# Substitutions in a minibinder against a PC4 domain protein

The target was the transcriptional coactivator p15 (PC4) C-terminal domain-containing protein from Actinomycetota.

Target sequence: MSTDAPGLPAAGFDRPLLEHEVRRDGRVIATLRAHYTETGVTVESRVFPVTENGGTTALNRPFAFSTIDHARRFVDEALVAFEYLNCTVA

Starting binder: RRRLRRLIKVLRRFLRRYPGSPDFQELEDQIPELLNRVEEALDAGAGPEEIAEEEIALRALARYFKGYAEEEGDEEFEEEFEEVIEEFA

Structure prediction before any mutation:
Amino acid sequence: MSTDAPGLPAAGFDRPLLEHEVRRDGRVIATLRAHYTETGVTVESRVFPVTENGGTTALNRPFAFSTIDHARRFVDEALVAFEYLNCTVA
Amino acid sequence: RRRLRRLIKVLRRFLRRYPGSPDFQELEDQIPELLNRVEEALDAGAGPEEIAEEEIALRALARYFKGYAEEEGDEEFEEEFEEVIEEFA
Repeated sequence: MSTDAPGLPAAGFDRPLLEHEVRRDGRVIATLRAHYTETGVTVESRVFPVTENGGTTALNRPFAFSTIDHARRFVDEALVAFEYLNCTVA
Repeated sequence: RRRLRRLIKVLRRFLRRYPGSPDFQELEDQIPELLNRVEEALDAGAGPEEIAEEEIALRALARYFKGYAEEEGDEEFEEEFEEVIEEFA
């Protein structure tokens, strides 16, 4: 991903355009954060499936969009899915 | 609707290959129940506006599961999810 120079805190780029947390029974099962890129907007989704030993491992599910409007639609659609799956969205 | 029934079939086949809803193990019972509810509504003659939000939810799930299939190297499901996602674009 060709963001600006690594480790360089570009002011304003470290703040997500949107950020949501999805919980079930008090446990975070996914997060969604959107950021501008040079070519559009990326929604960074992390999912936290429970392992057999009760631990969690974060998996990254990035989604790229050409506009923020498309990224917002995807986020809204994902939140609808989580609500239908009896999750709490913040 | 024919496209939504196809999406349901792809999702069910995916969950059979990858039990426990690969990204969302805590939701292992809820995804199949959502699929059942949507299919029952379709069998009862529900129109597109009656299940619009459910269709949206299933499309979002398909995008997540396509990502899982890509990581697993499962080209069959990756292609099937891409096809059904494009039908809703």

All structures and binding outcomes described here were computed rather than measured.

## D23E

The D23E mutant was predicted to bind far worse than its parent, meaning the best design so far, here the starting binder. Loop residue D23 had rested against target V47 and formed a salt bridge with target R61. The mutant could not be placed reliably, suggesting that keeping the charge was not enough when the side chain grew longer.

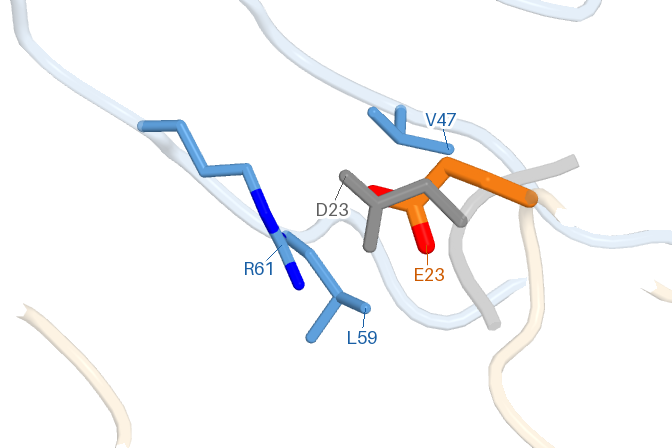
D23E near target V47, L59 and R61, with the old side chain gray, the new one orange and target residues blue. Only one of the repeated predictions is pictured each time, with dashes for its possible hydrogen bonds; the description keeps to bonds found in a majority of the models.

## E26R

In modelled binding, E26R underperformed the parent. Arginine kept this loop position's contacts with target I29 and V50 and added a salt bridge to target D25, but it also approached the positive target R24. Repulsion there, along with binder D23's lost contact with target V47, may have outweighed the gain.

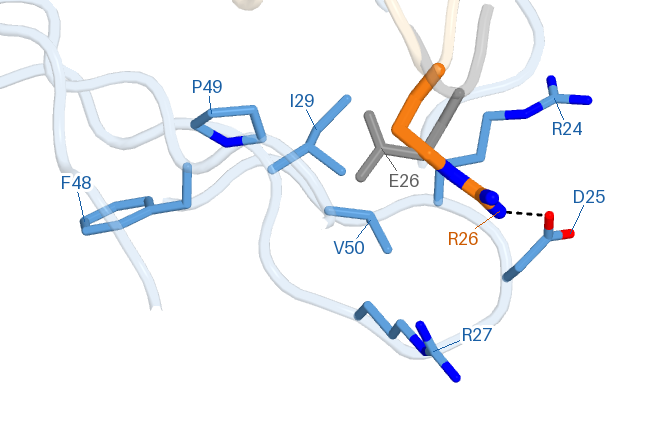
E26R among target R24, D25, R27, I29 and V50.

## L27M

It seemed that L27M left predicted affinity much lower. The loop leucine had nestled among target R24, I29, L85 and C87, whereas methionine gave no dependable complex. Both are hydrophobic, so leucine's branched shape may have mattered.

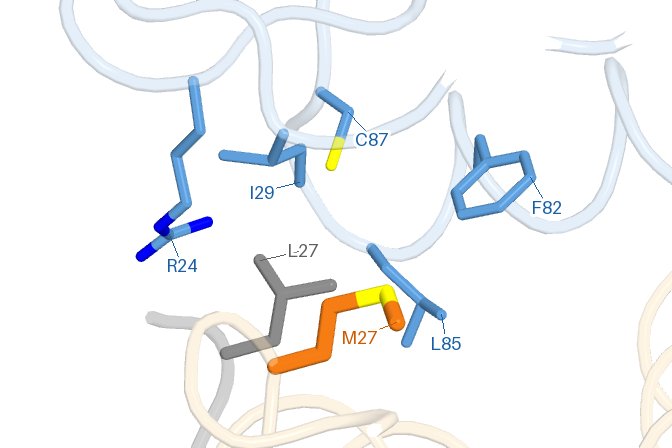
L27M with target R24, I29, F82, L85 and C87.

## E53I

In simulations, E53I was predicted to bind far less favorably than the parent. E53, in helix 3, had lain against target Y84 and hydrogen-bonded to it. An isoleucine side chain cannot make that bond, a possible cause, although the mutant's placement was too uncertain to check.

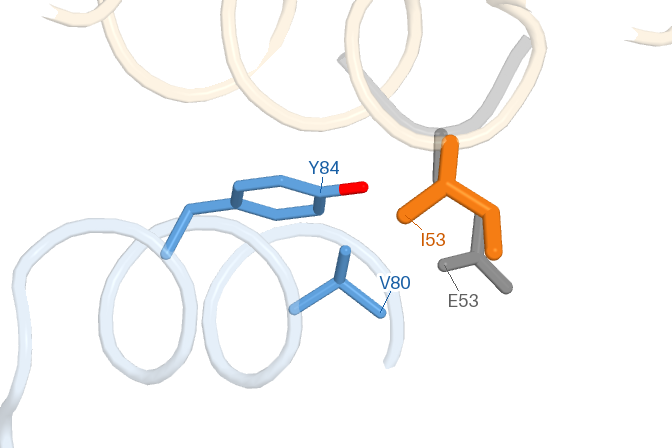
E53I beside target V80 and Y84.

## Y68K

Carrying Y68K, the binder formed a much weaker predicted interaction than the parent. Y68, in helix 3, had only grazed target R61, and the mutant had no clear binding position. Lysine might have repelled that arginine, but so faint a contact explained little.

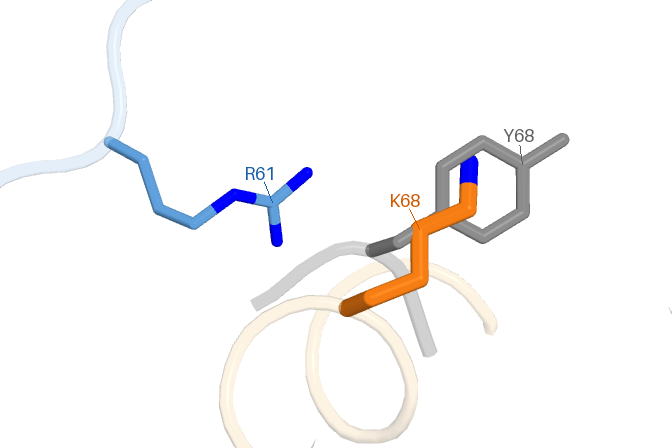
Y68K near target R61.

## Q25L

Put briefly, the prediction for Q25L was far worse. The loop glutamine had merely brushed target P49 and V50, yet replacing its polar amide with a hydrophobic group left no trustworthy complex. The old contacts did not account for this.

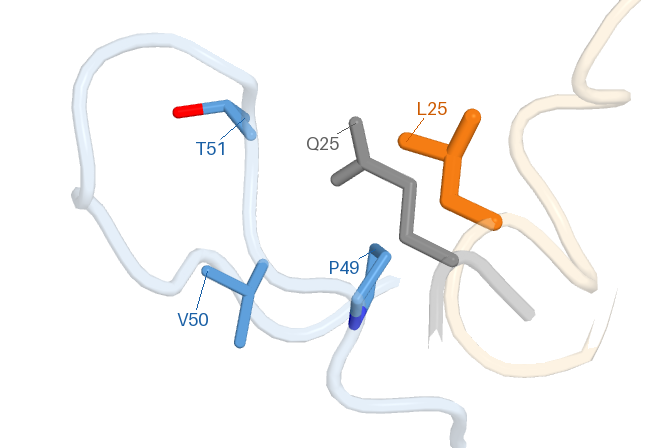
Q25L alongside target P49, V50 and T51.

## F24L

The F24L mutant was expected to bind far worse. F24 had reached from the binder's loop to target V47 and F82, and with leucine no convincing arrangement emerged. The smaller, nonaromatic side chain probably covered this hydrophobic patch poorly.

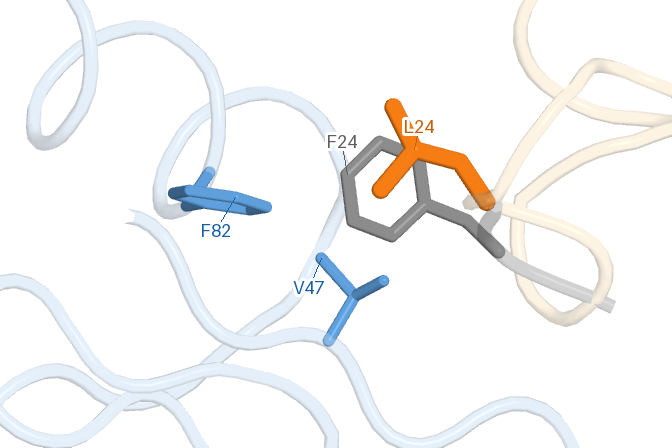
F24L with target V47 and F82.

## Y64F

The computed binding of Y64F fell far short of the parent's. Y64, in helix 3, had hydrogen-bonded to target S45 while contacting target V47, R61, F63 and F74. Removing just its hydroxyl left the complex uncertain, which pointed to that bond as an anchor.

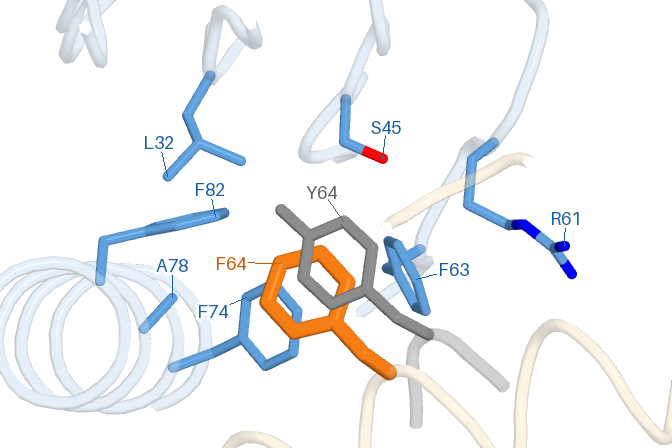
Y64F amid target residues including S45, R61, F63 and F74.

## F24Y

F24Y appeared to lower predicted affinity. Tyrosine made no lasting contact where phenylalanine had met target V47 and F82, perhaps because its hydroxyl suited that nonpolar surface badly. Binder D23 and L27 also lost packing, although binder Q25 gained a hydrogen bond to the target V50 backbone. Keeping a ring still cost less than changing to leucine.

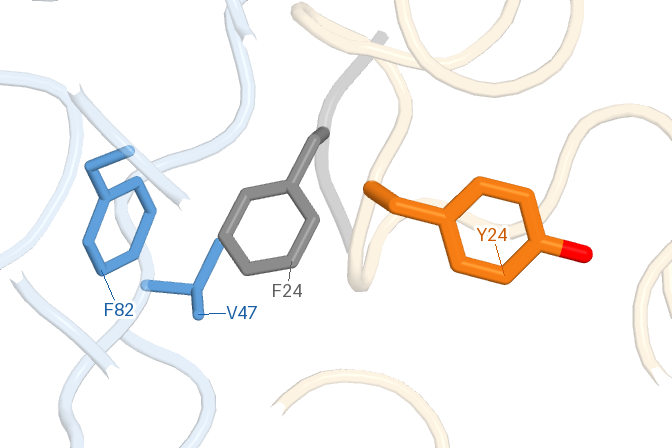
F24Y with target V47 and F82.

## D23M

In the simulated complex, D23M was predicted to bind less favorably than the parent, which remained the starting binder. Methionine touched target V47 and R61 but could not replace the salt bridge, and binder F24 and Y64 each lost some packing. It did less harm than glutamate, so aspartate's advantage probably combined charge with short reach.

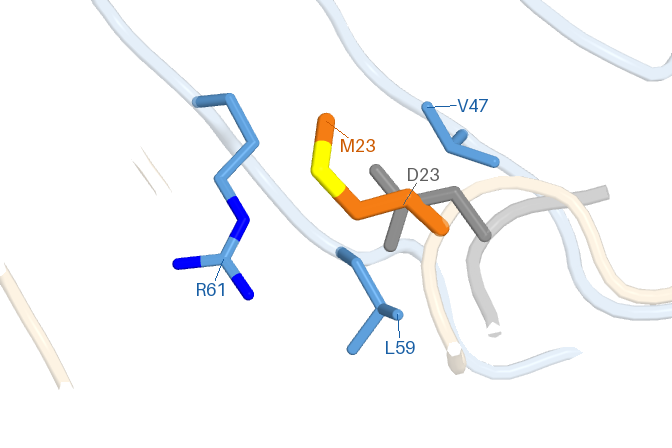
D23M near target V47, L59 and R61.

## E54P

With E54P, the binder formed a stronger predicted interaction, and this mutant became the parent. Proline lay against target Y84, as glutamate had. Elsewhere, binder Q25 hydrogen-bonded to the target V50 backbone, and binder A60 and R63 reached target A78 and F63, respectively. Hydrogen bonds from binder Q30 to target N86 and binder E53 to target Y84 disappeared. Proline restricts the backbone, so it may have adjusted how helix 3 sat on the target.

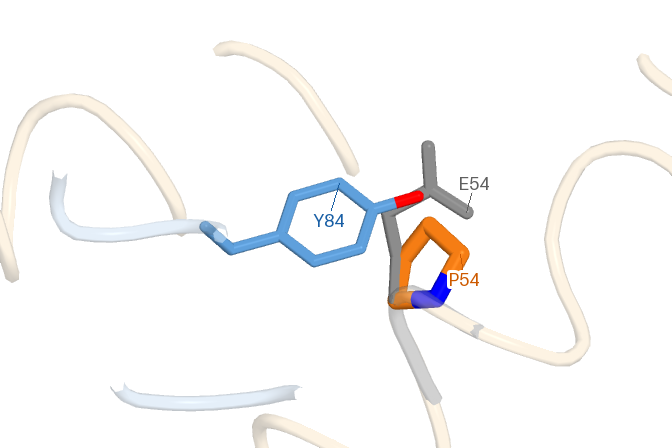
E54P beside target Y84.

## G67K

In a word, the prediction for G67K was better, and it joined E54P in the parent. Glycine in helix 3 had scarcely reached target R61. Lysine lay along target R61 and F63 and hydrogen-bonded to the backbone of target P62. Its long hydrocarbon stem and polar tip apparently used vacant surface, outweighing binder Y64's lost packing on target V47 and R61.

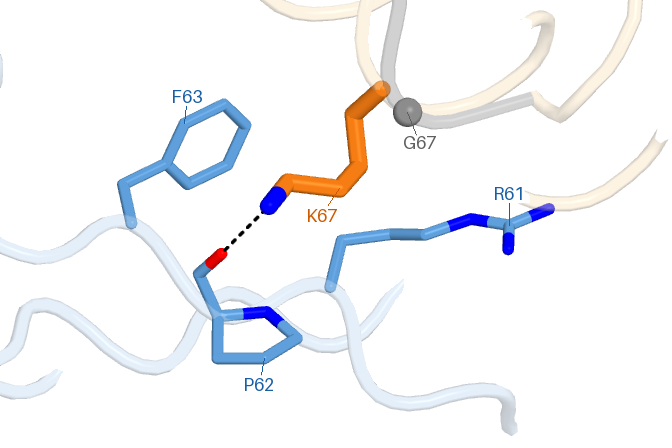
G67K with target R61, P62 and F63.

## L27Q

The L27Q mutant was predicted to bind far worse than this new parent. Glutamine stayed against target L85 and C87 but gave up leucine's contacts with target R24, I29 and F82. Its loop neighbors F24 and Q25 lost contacts too, despite some gains elsewhere. Together with L27M, this suggested that the site needed both hydrophobicity and leucine's shape.

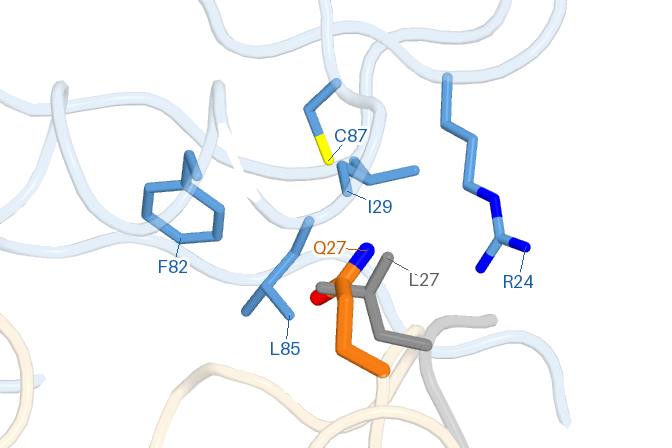
L27Q with target R24, I29, F82, L85 and C87.

## E71L

Modelled binding for E71L lagged far behind the parent's. E71, in helix 3, only skimmed target R61 in this parent, though the two had formed a salt bridge in the starting complex. Leucine contacted target R61, P62 and F63, but binder D23 and F24 both came off target V47. Added local packing apparently could not make up for the missing charge and disturbed loop.

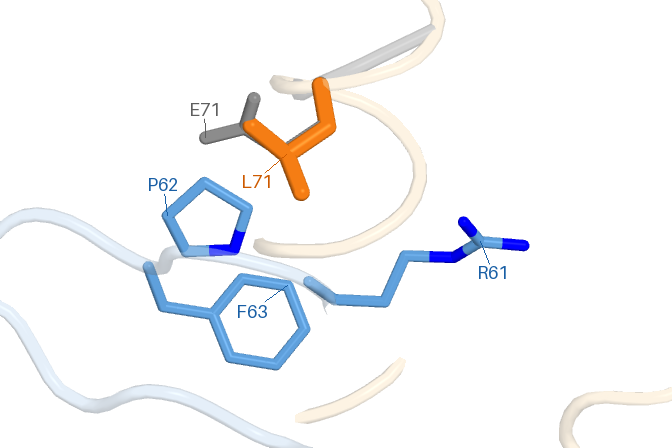
E71L near target R61, P62 and F63, with the old binder overlaid on the new pose.

## R63L

R63L seemed to leave predicted affinity about where it was, so the parent kept arginine. Either side chain reached from helix 3 to target F74, suggesting that nonpolar contact mattered more here than charge. Binder E53's hydrogen bond to target Y84, which had returned with G67K, vanished without evident cost.

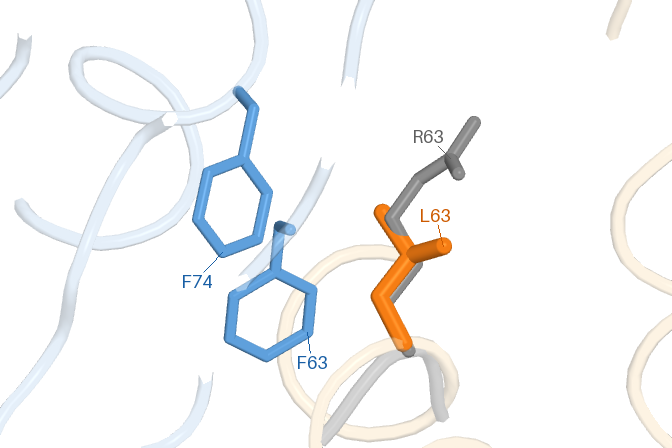
R63L beside target F63 and F74.

## R59W

Simulations predicted that R59W would bind much less favorably than the parent. R59, in helix 3, had formed a salt bridge with target E77, whereas the bulky, uncharged tryptophan found no stable partner. Binder F24, Q25 and L27 also lost packing. New contacts elsewhere, including binder R63 against target E77, apparently did not compensate.

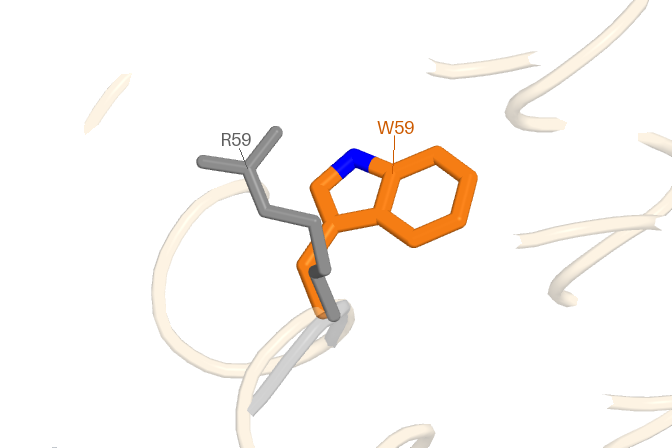
R59W with the old binder overlaid on the new pose and no target residue near enough to draw.

## A60V

Carrying A60V, the binder formed a stronger predicted interaction than the parent, and the substitution was kept. Valine preserved this helix 3 position's contacts with target E77 and A78 and extended to target A81, probably filling spare room against the target helix. Binder E53 and R63 gained packing on target V80 and F63, respectively, while the loop both gained and lost contacts.

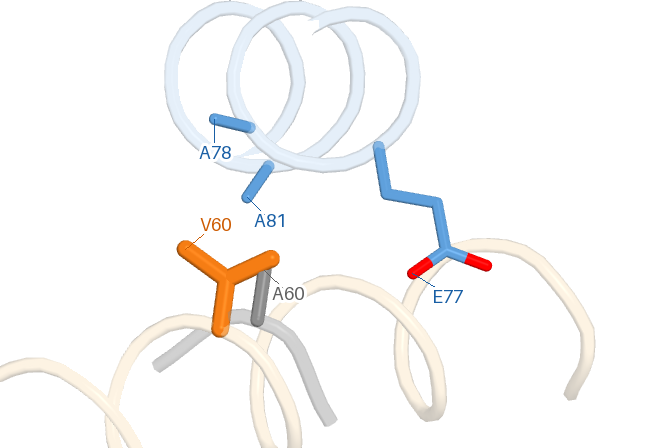
A60V against target E77, A78 and A81.

## R37E

In short, the prediction for R37E was far worse, and it was not kept. R37, in helix 2, had lightly touched target Y84, but glutamate paired with target R61, which lost its salt bridge to binder E71. Binder R63 and Y64 also lost packing. The change of partner suggested that reversing the charge drew the binder into a different, poorer placement.

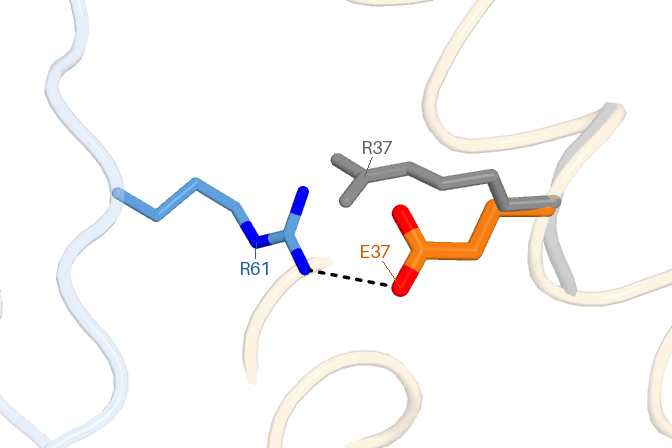
R37E with target R61, the old binder overlaid on the new pose.

## The final design and what the target favored

The best design was E54P/G67K/A60V, predicted to bind far better than the starting binder, with a confidently modelled interface.

Final sequence: RRRLRRLIKVLRRFLRRYPGSPDFQELEDQIPELLNRVEEALDAGAGPEEIAEPEIALRVLARYFKKYAEEEGDEEFEEEFEEVIEEFA

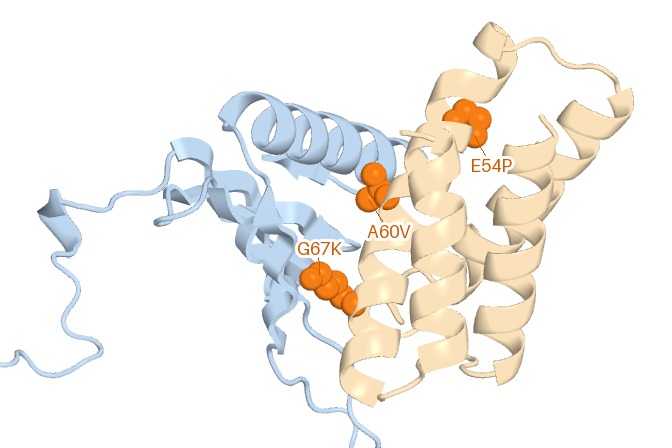
The whole complex, with the target pale blue, the binder pale orange and the E54P/G67K/A60V side chains as orange spheres.

The predictions favored an interface carried by the binder's loop at positions 23 to 27 and by helix 3. In the loop, they favored a short acid at 23 for target R61, phenylalanine at 24 for target V47 and F82, and leucine at 27 for target I29 and L85. Polar residues suited the positions between: Q25 bonded to the target V50 backbone, and E26 paired with target R27.

In helix 3, they favored proline at 54 and glutamate at 53 beside target Y84, arginine at 59 opposite target E77, and valine at 60 against target A78 and A81. Farther along, they favored tyrosine at 64 with its hydroxyl on target S45, lysine at 67 reaching the target P62 backbone, and an acid at 71 near target R61. Position 63 accepted either arginine or leucine against target F74.

The predictions argued against removing the charged partners of target R61 and E77, placing positive charge near target R24, and making even conservative swaps at binder positions 23, 24, 27 and 64. They also favored keeping binder R37 and Y68, where faint contact with the target did not make substitution safe.